The starting design was an antibody Fv, a heavy-chain (HC) and a light-chain (LC) variable domain, modelled against a DUF317 domain-containing protein. All structures and binding effects described here were computed, and none were measured.

Target sequence: MSWASWTTSGVFAGTGGVRTEEAGILSGDLTVHTTWSDGQASVAVQYSGSSDWFTLAGSPVPCPSEEESRAFHQSVVEAVRAGAGATVPPDGTAPAAPPTPAS

Starting design: VH: QVQLKESGPGLVAPSQSLSITCTVSGFSLTDFIVHWVRQPPGKGLEWLGVISIYGRPSYNSALMSRVSISKDNSKSQVFLKMKSLQTDDTAMYYCARASALRPSKISVLQYWGQGTSVTVSS VL: QAVVTQESALTTSPGETVTLTCRSSTGAVGDFHFPNWVQEKPDHLFTGLIGGASKRVPGVPARFSGSLIGDKAALTITGAQTEDEAIYFCALGFGIIRVFGGGTKLTVL

The predicted pose of the binder on its target:
């Protein structure tokens, strides 16, 4: 049985915050934790430094591999930064590719 | 006073469907999530699923093809449906409310219903 | 799927300290698993005791404490009482998904 996890702290939620399954909207300085196991990715958020974790809405999602879970975690972090009642990206796969550089 | 009460059919024949209603009082389903859990005779607890404050269900992956959870906020009711029942679905079925006090929420199943017994037998 | 493992039974005496443990097949238990502890007393009476690994539900006696010890979640009863004889379940979260352990039957003699 394989698994991985990714944690990013200091993620300041954009205006409108993020939506959680248990508690509604959270905003402010958040820590984002993604757990990948058995082809699924689950996302928890906390106010940074607290011990209370909440489920980011739409989690869990299918996620076929550990490598994709790393990219998924980054897409979640970006969604949290964007705010606007953010939820997990719907398919759990890699985020949109970065813009192609002009050079 | 927070209360949850399950109401179900008691006896179900194999291959038939189960419907259980959880009626809640003392809180609003728009503010708190509700979980479904079962306990087979002489065994431990098995989590079946949950319904979010927004009405989005999530399920135990081993059962998700057979389980459906929904709610009616205006009636203060949460519904569990299961299809294709077999004898090993015999259990006590419970609904439970998570503890969700703003802002310092404790993610624990704090309040439980009394449970309803379901026996799957021919 | 994750498997959560608890001791099947423990025996203690009034006044003793006893610790129940909760292990995950997916590796070390962390606070992001939302470890929580639920007590079952006779006639299917379930009560939440501890959430978020260590946070006592209001009204729960102070002799109950939760912690992370090594790779496990733990429930410690300091000065066990006869009314603490019960079955204790831990549950771990993987997002909103919950996985229960098999439960520990605590006997207080």

Numbering runs sequentially along each chain and follows no antibody scheme. Binder residues carry HC or LC, and unprefixed residues belong to the target.

CDR-H2 sat on an acidic target loop, where HC S52 hydrogen-bonded to E21 and HC R56 formed a salt bridge with it. Nearby, HC Y54 met R19 and HC I33 met E22. In CDR-L1, LC F32 and LC F34 lay against W53 and LC T26 against W3, while LC K55 in CDR-L2 paired with D52. CDR-L3 made backbone hydrogen bonds to S42 and T55 and reached P60 through LC I97. Each mutant was built on the best design so far, called the baseline, and compared with it.

The first mutant changed S to G at position 104 of the HC and was predicted to bind more weakly. This CDR-H3 serine had only grazed D52, yet the mutant could not be placed reliably on the target. So light a contact does not explain the loss, though glycine may have made the loop too flexible.

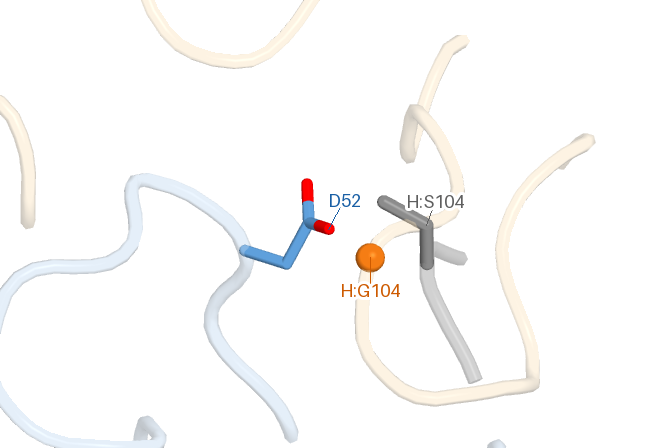
S to G at HC position 104 beside target D52, with the old side chain in gray, the new one in orange and target residues in blue. Only one of the repeated predictions is pictured each time, with dashes for its possible hydrogen bonds; only those that persist from model to model count as bonds in the text.

Four mutations came together next: I to V at position 53, S to N at 104 and K to V at 105 in the HC, and T to L at 26 in the LC. Binding was predicted to be worse, and no dependable pose emerged. The HC residues had only skimmed the target, whereas LC T26 had rested on W3 and hydrogen-bonded to it through the backbone. No single mutation could be blamed.

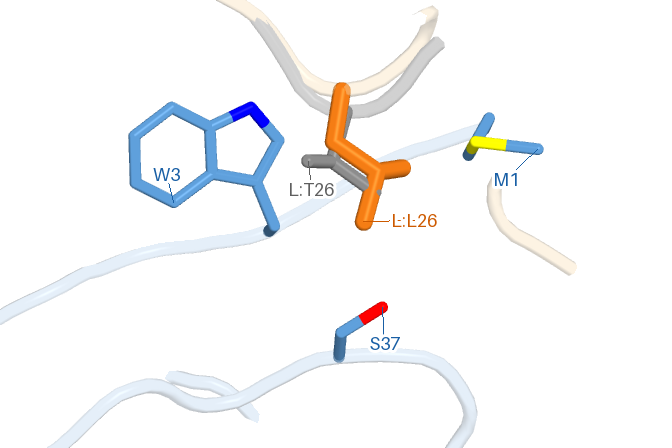
T to L at LC position 26, with target M1, W3 and S37.

With S to F at position 52 of the HC, the Fv was predicted to bind more tightly. The serine's hydrogen bond to E21 went, but the phenylalanine still packed against that residue, and the pose shifted. HC Y54 moved its packing from R19 to E21, HC R56 gained a hydrogen bond to the S59 backbone, and HC S104 settled against D52, while HC I33 left E22. A ring can cover the methylene groups of a glutamate and leave its charge free to pair, which may be why it suited this site. This mutant became the baseline.

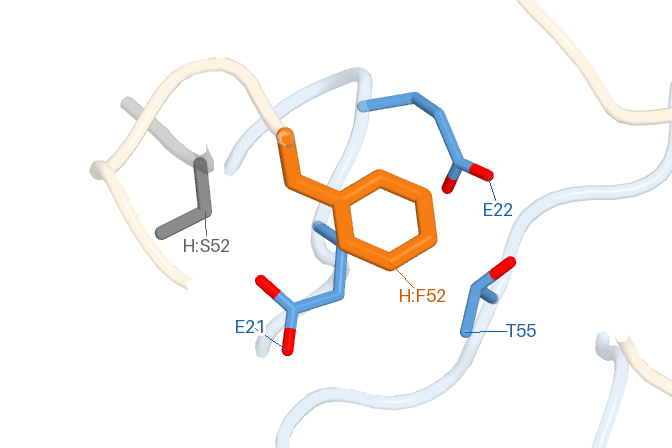
S to F at HC position 52, with target E21, E22 and T55.

On the new baseline, S to G at position 104 of the HC was predicted to bind far worse. The serine now lay against D52 and F54, and without it no trustworthy pose was found. Glycine probably gave up both that packing and some of the loop's stiffness.

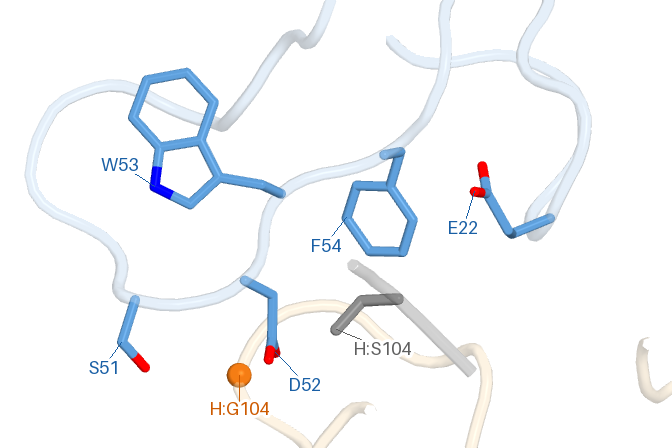
S to G at HC position 104, laid onto the baseline pose, with target E22 and S51 to F54.

Changing K to F at position 105 of the HC left predicted binding about the same. The lysine had packed against A44 and W53, with a backbone-to-backbone hydrogen bond to W53. In a shifted pose, the phenylalanine lay on S42, A44 and T55 instead. HC R102 gained a salt bridge to D52, but HC F52 and HC R56 lost their packing on E21, so gains and losses may have cancelled. The lysine stayed.

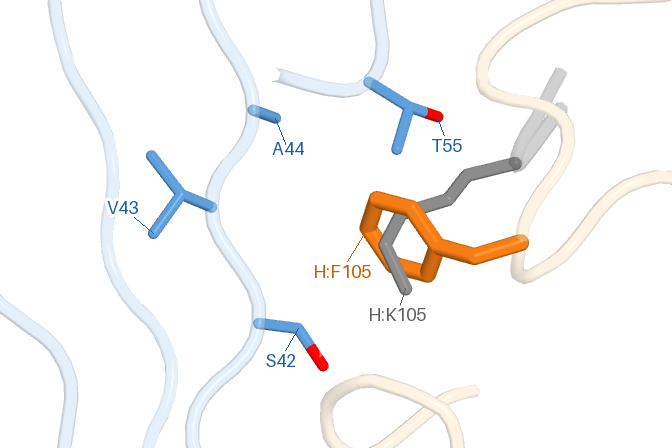
K to F at HC position 105, with the old binder laid onto the new pose, beside target S42, V43, A44 and T55.

A mutant with K to S at position 55 of the LC was predicted to bind more weakly. In this baseline the lysine only brushed S51, and the serine made no lasting contact. CDR-H3 also lost packing on A44, W53 and F54. The local contacts explain little, although a positive charge near the acidic D52 may have helped.

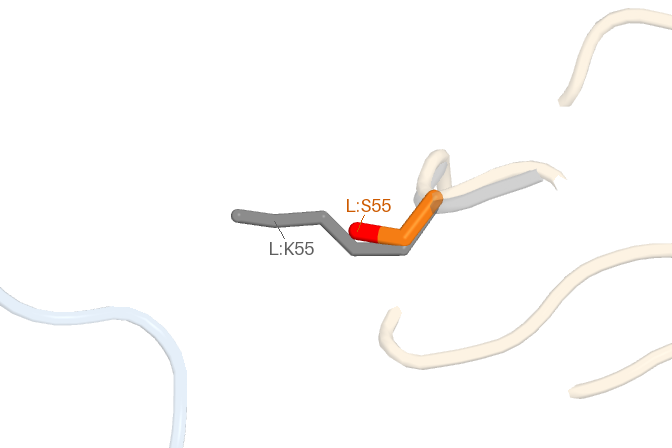
K to S at LC position 55, with the old binder laid onto the new pose and no target residue near enough to draw.

For F to G at position 94 of the LC, the prediction was much weaker binding. The CDR-L3 phenylalanine had packed against W3, whereas glycine offered only a backbone hydrogen bond to S42. The pose shifted, taking HC Y54 and HC R56 out of their packing on E21 and HC S104 off D52. Losing a nonpolar side chain and loosening the loop plausibly unsettled the wider interface.

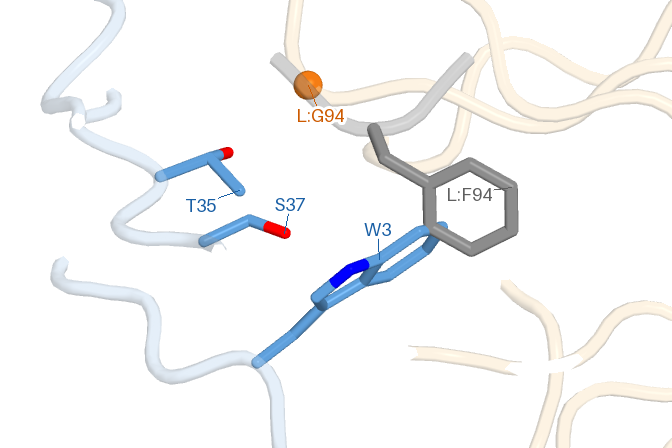
F to G at LC position 94, with target W3, T35 and S37.

The next mutant carried F to G at position 52, R to P at 102, P to G at 103 and K to F at 105, all in the HC. It was predicted to bind far worse and had no reliable pose. It removed the ring that lay on E21 and moved a proline within CDR-H3, probably reshaping that loop. The individual effects could not be separated.

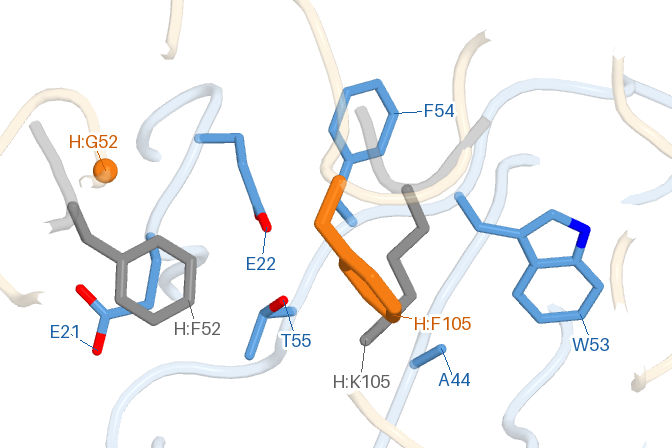
K to F at HC position 105 and F to G at HC position 52, with target E21, E22, A44 and W53 to T55.

Placing a different residue in CDR-L3, F to P at position 94 of the LC, gave a mutant predicted to bind better. Proline kept the contact with W3 and added the strand residues T35, S37 and S42, although HC S104 lost F54 and HC K105 lost A44 and its backbone bond to W53. Unlike glycine, proline offers a compact nonpolar ring and restricts the backbone, and either property may have helped it sit against the strands. The mutation was carried into the baseline.

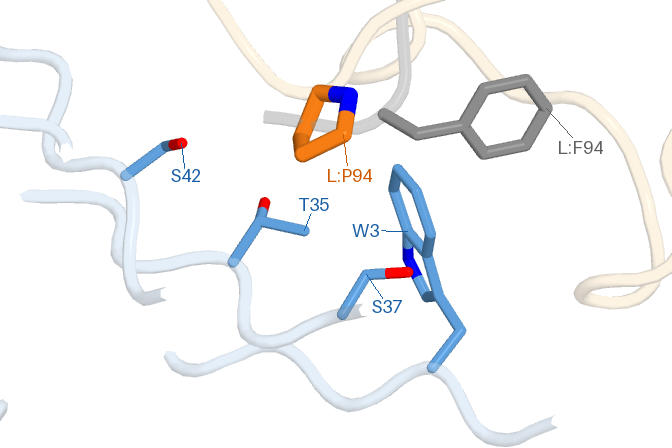
F to P at LC position 94, with target W3, T35, S37 and S42.

In the LC, T to W at position 26, F to L at 32, G to T at 95 and I to F at 96 were then combined, and the mutant was predicted to bind much more weakly. LC W26 met S2 and W3, and LC L32 kept the contacts with target H33 and W53. LC T95 reached A44, and LC F96 lay on T55, S59 and P60. These contacts do not account for the result or single out a mutation, and they show that touching more of the target need not improve a prediction.

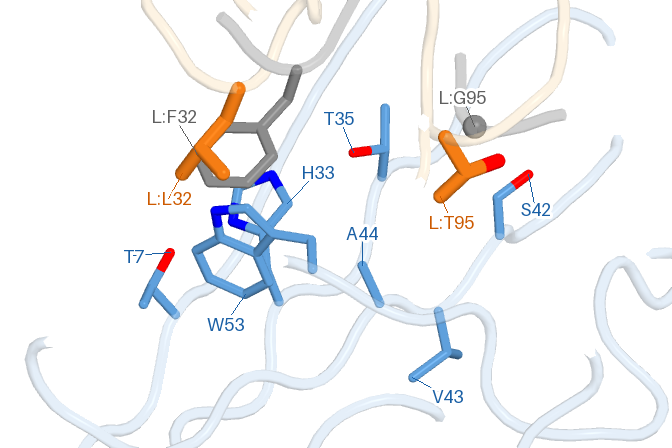
F to L at LC position 32 and G to T at LC position 95, with target residues including H33, S42, A44 and W53.

Made alone, F to G at position 52 of the HC was predicted to bind far worse. Glycine hardly reached E21, and the pose shifted. HC Y54 went back from E21 to R19, HC I33 returned to E22, and HC R56 lost its salt bridge to E21. This partial return to the starting arrangement suggests that the ring had been holding its CDR-H2 neighbours around the glutamate.

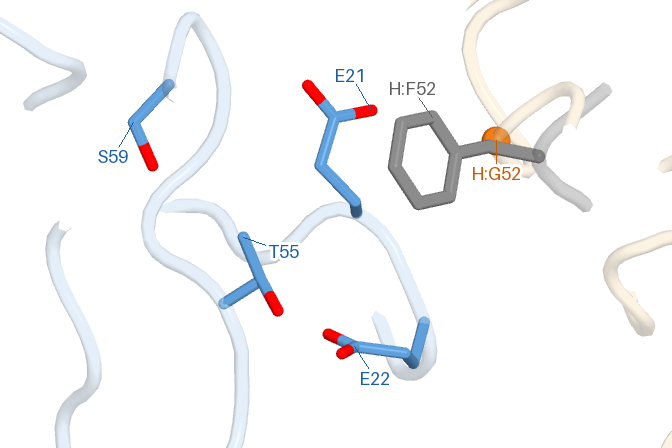
F to G at HC position 52, with target E21, E22, T55 and S59.

Much weaker binding was predicted for H to Y at position 33 of the LC. The histidine in CDR-L1 had packed against W3, but the tyrosine only grazed it, and LC P94 lost its contact with W3 too. The larger ring may not have fitted the space around the tryptophan.

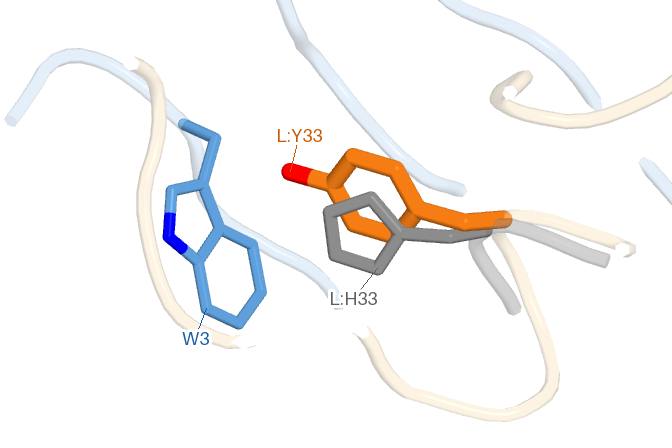
H to Y at LC position 33, with target W3.

The mutation F to K at position 52 of the HC was predicted to weaken binding greatly. Where phenylalanine had packed against E21, the lysine mutant found no convincing pose. A positive charge might seem a natural partner for glutamate, but HC R56 already supplied one. Together with the serine and glycine results, this suggests that the position called for a broad nonpolar surface.

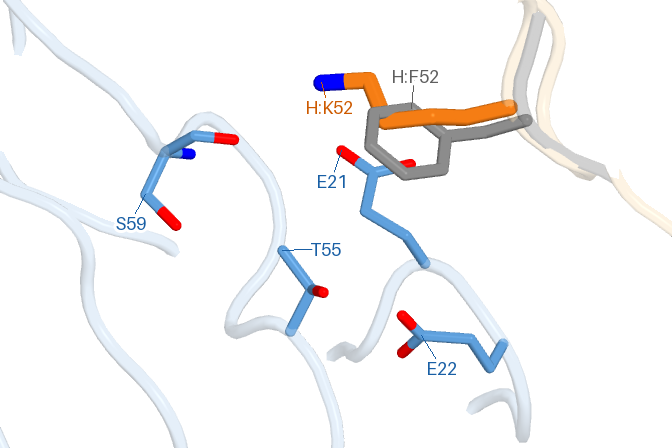
F to K at HC position 52, laid onto the baseline pose, with target E21, E22, T55 and S59.

Another mutant combined S to T at position 58, K to F at 105 and S to N at 107 in the HC with V to A at 57 in the LC. It was predicted to bind more tightly. HC K105 had by now been only grazing W53, whereas HC F105 nestled among E22, A44, W53, F54 and T55 and bonded backbone to backbone with W53. HC T58 packed against P60, HC N107 brushed D52, and LC A57 stayed clear of the target. HC S104 also gained a hydrogen bond to the W53 backbone.

The phenylalanine made the most visible change, and a ring suits such an aromatic patch. However, it had been neutral alone on an earlier baseline, so the gain could be credited only to the set. All four mutations entered the baseline.

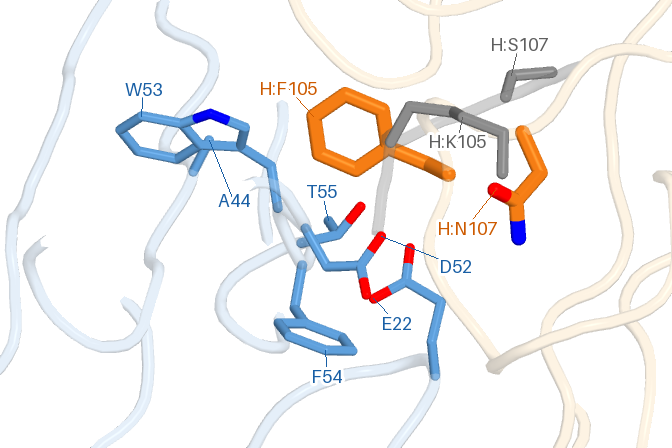
K to F at HC position 105 and S to N at HC position 107, with the old binder laid onto the new pose, beside target E22, A44 and D52 to T55.

With I to P at position 97 of the LC, binding was predicted to be far worse. The isoleucine had rested against P60, and the mutant could not be positioned with confidence. Proline has a shorter reach and may have bent CDR-L3 unfavorably at this point, although it had suited LC position 94.

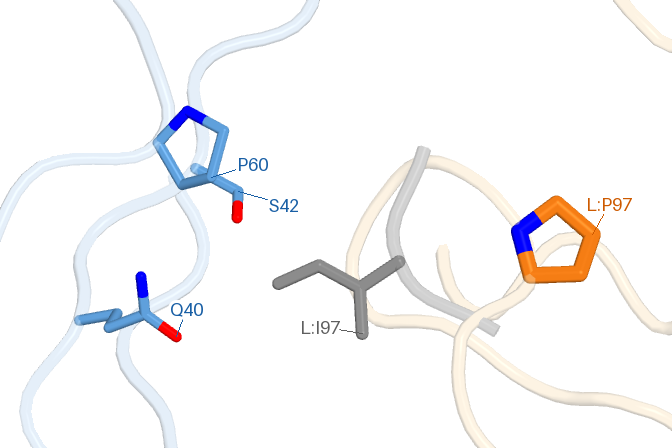
I to P at LC position 97, laid onto the baseline pose, with target Q40, S42 and P60.

Swapping L to R at position 101 of the HC made little difference to predicted binding. Neither residue kept any contact with the target, which probably explains the tolerance, although HC Y54 lost a hydrogen bond to the G24 backbone. The leucine was kept.

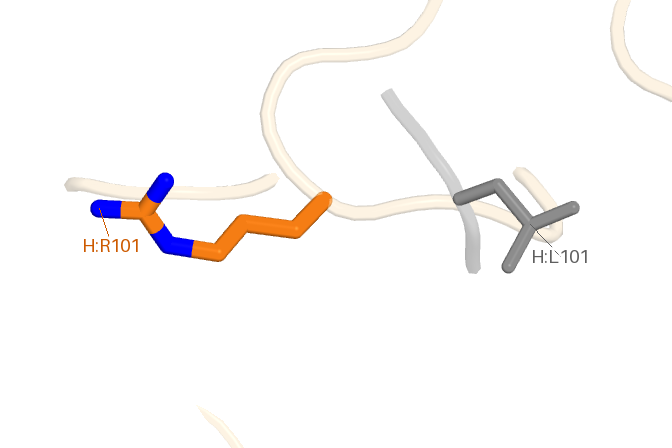
L to R at HC position 101, with the old binder laid onto the new pose and no target residue near enough to draw.

A mutant with R to E at position 102 and F to L at 105 in the HC, plus G to L at 93 and I to L at 96 in the LC, was predicted to bind much more weakly. No dependable pose was obtained. Of the replaced residues, only HC F105 had been well seated on the target. Losing its ring, bringing negative charge toward an acidic surface or crowding CDR-L3 could each have contributed.

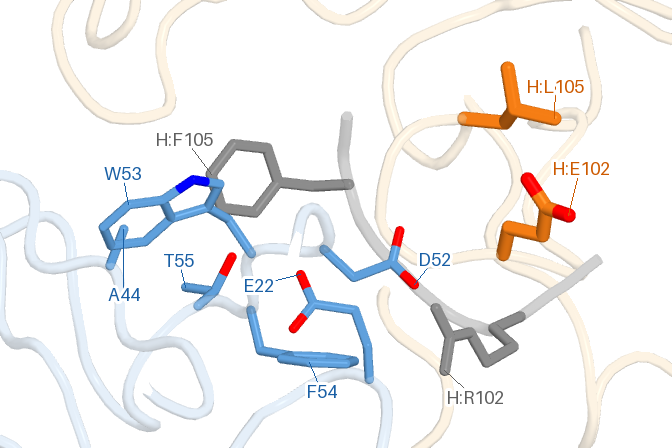
F to L at HC position 105 and R to E at HC position 102, laid onto the baseline pose, with target E22, A44 and D52 to T55.

After G to T at position 30 of the LC, predicted binding was essentially unchanged. This CDR-L1 position made no lasting contact with the target as either residue, and the mutation was not kept.

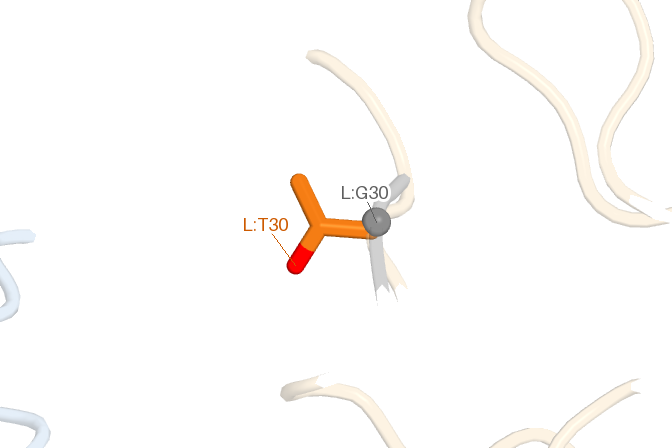
G to T at LC position 30, with no target residue near enough to draw.

The best design overall therefore carried S to F at position 52, S to T at 58, K to F at 105 and S to N at 107 in the HC, with V to A at 57 and F to P at 94 in the LC. It was predicted to bind far more tightly than the starting design, and its interface was modelled with confidence.

Final design: VH: QVQLKESGPGLVAPSQSLSITCTVSGFSLTDFIVHWVRQPPGKGLEWLGVIFIYGRPTYNSALMSRVSISKDNSKSQVFLKMKSLQTDDTAMYYCARASALRPSFINVLQYWGQGTSVTVSS VL: QAVVTQESALTTSPGETVTLTCRSSTGAVGDFHFPNWVQEKPDHLFTGLIGGASKRAPGVPARFSGSLIGDKAALTITGAQTEDEAIYFCALGPGIIRVFGGGTKLTVL

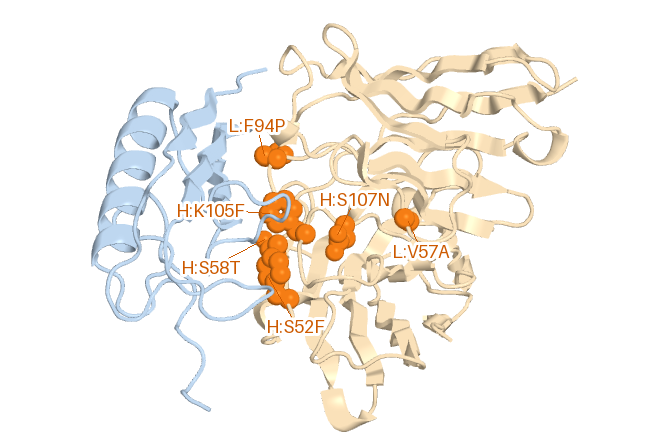
The whole final complex, with the target in pale blue, the binder in pale orange and side chains that differ from the start as orange spheres.

Against this target, the predictions favored close nonpolar packing flanked by salt bridges. Around E21, they favored an aromatic ring at HC position 52, with HC Y54 alongside and HC R56 supplying the charge. The D52 to T55 loop was held by a small polar side chain at HC S104, the rings of HC F105, LC F32 and LC F34, and a salt bridge from LC K55, though the benefit of HC F105 was never isolated. Near W3, compact rings were preferred, with histidine at LC position 33 and proline at LC position 94. P60 was covered by the branched side chains of LC I97 and HC T58.

The predictions argued against glycine at HC positions 52 and 104 or LC position 94, and against lysine at HC position 52. They also disfavored tyrosine at LC position 33, serine at LC position 55 and proline at LC position 97. HC position 101 and LC position 30, both out of contact with the target, accepted the substitutions tried but offered no predicted gain.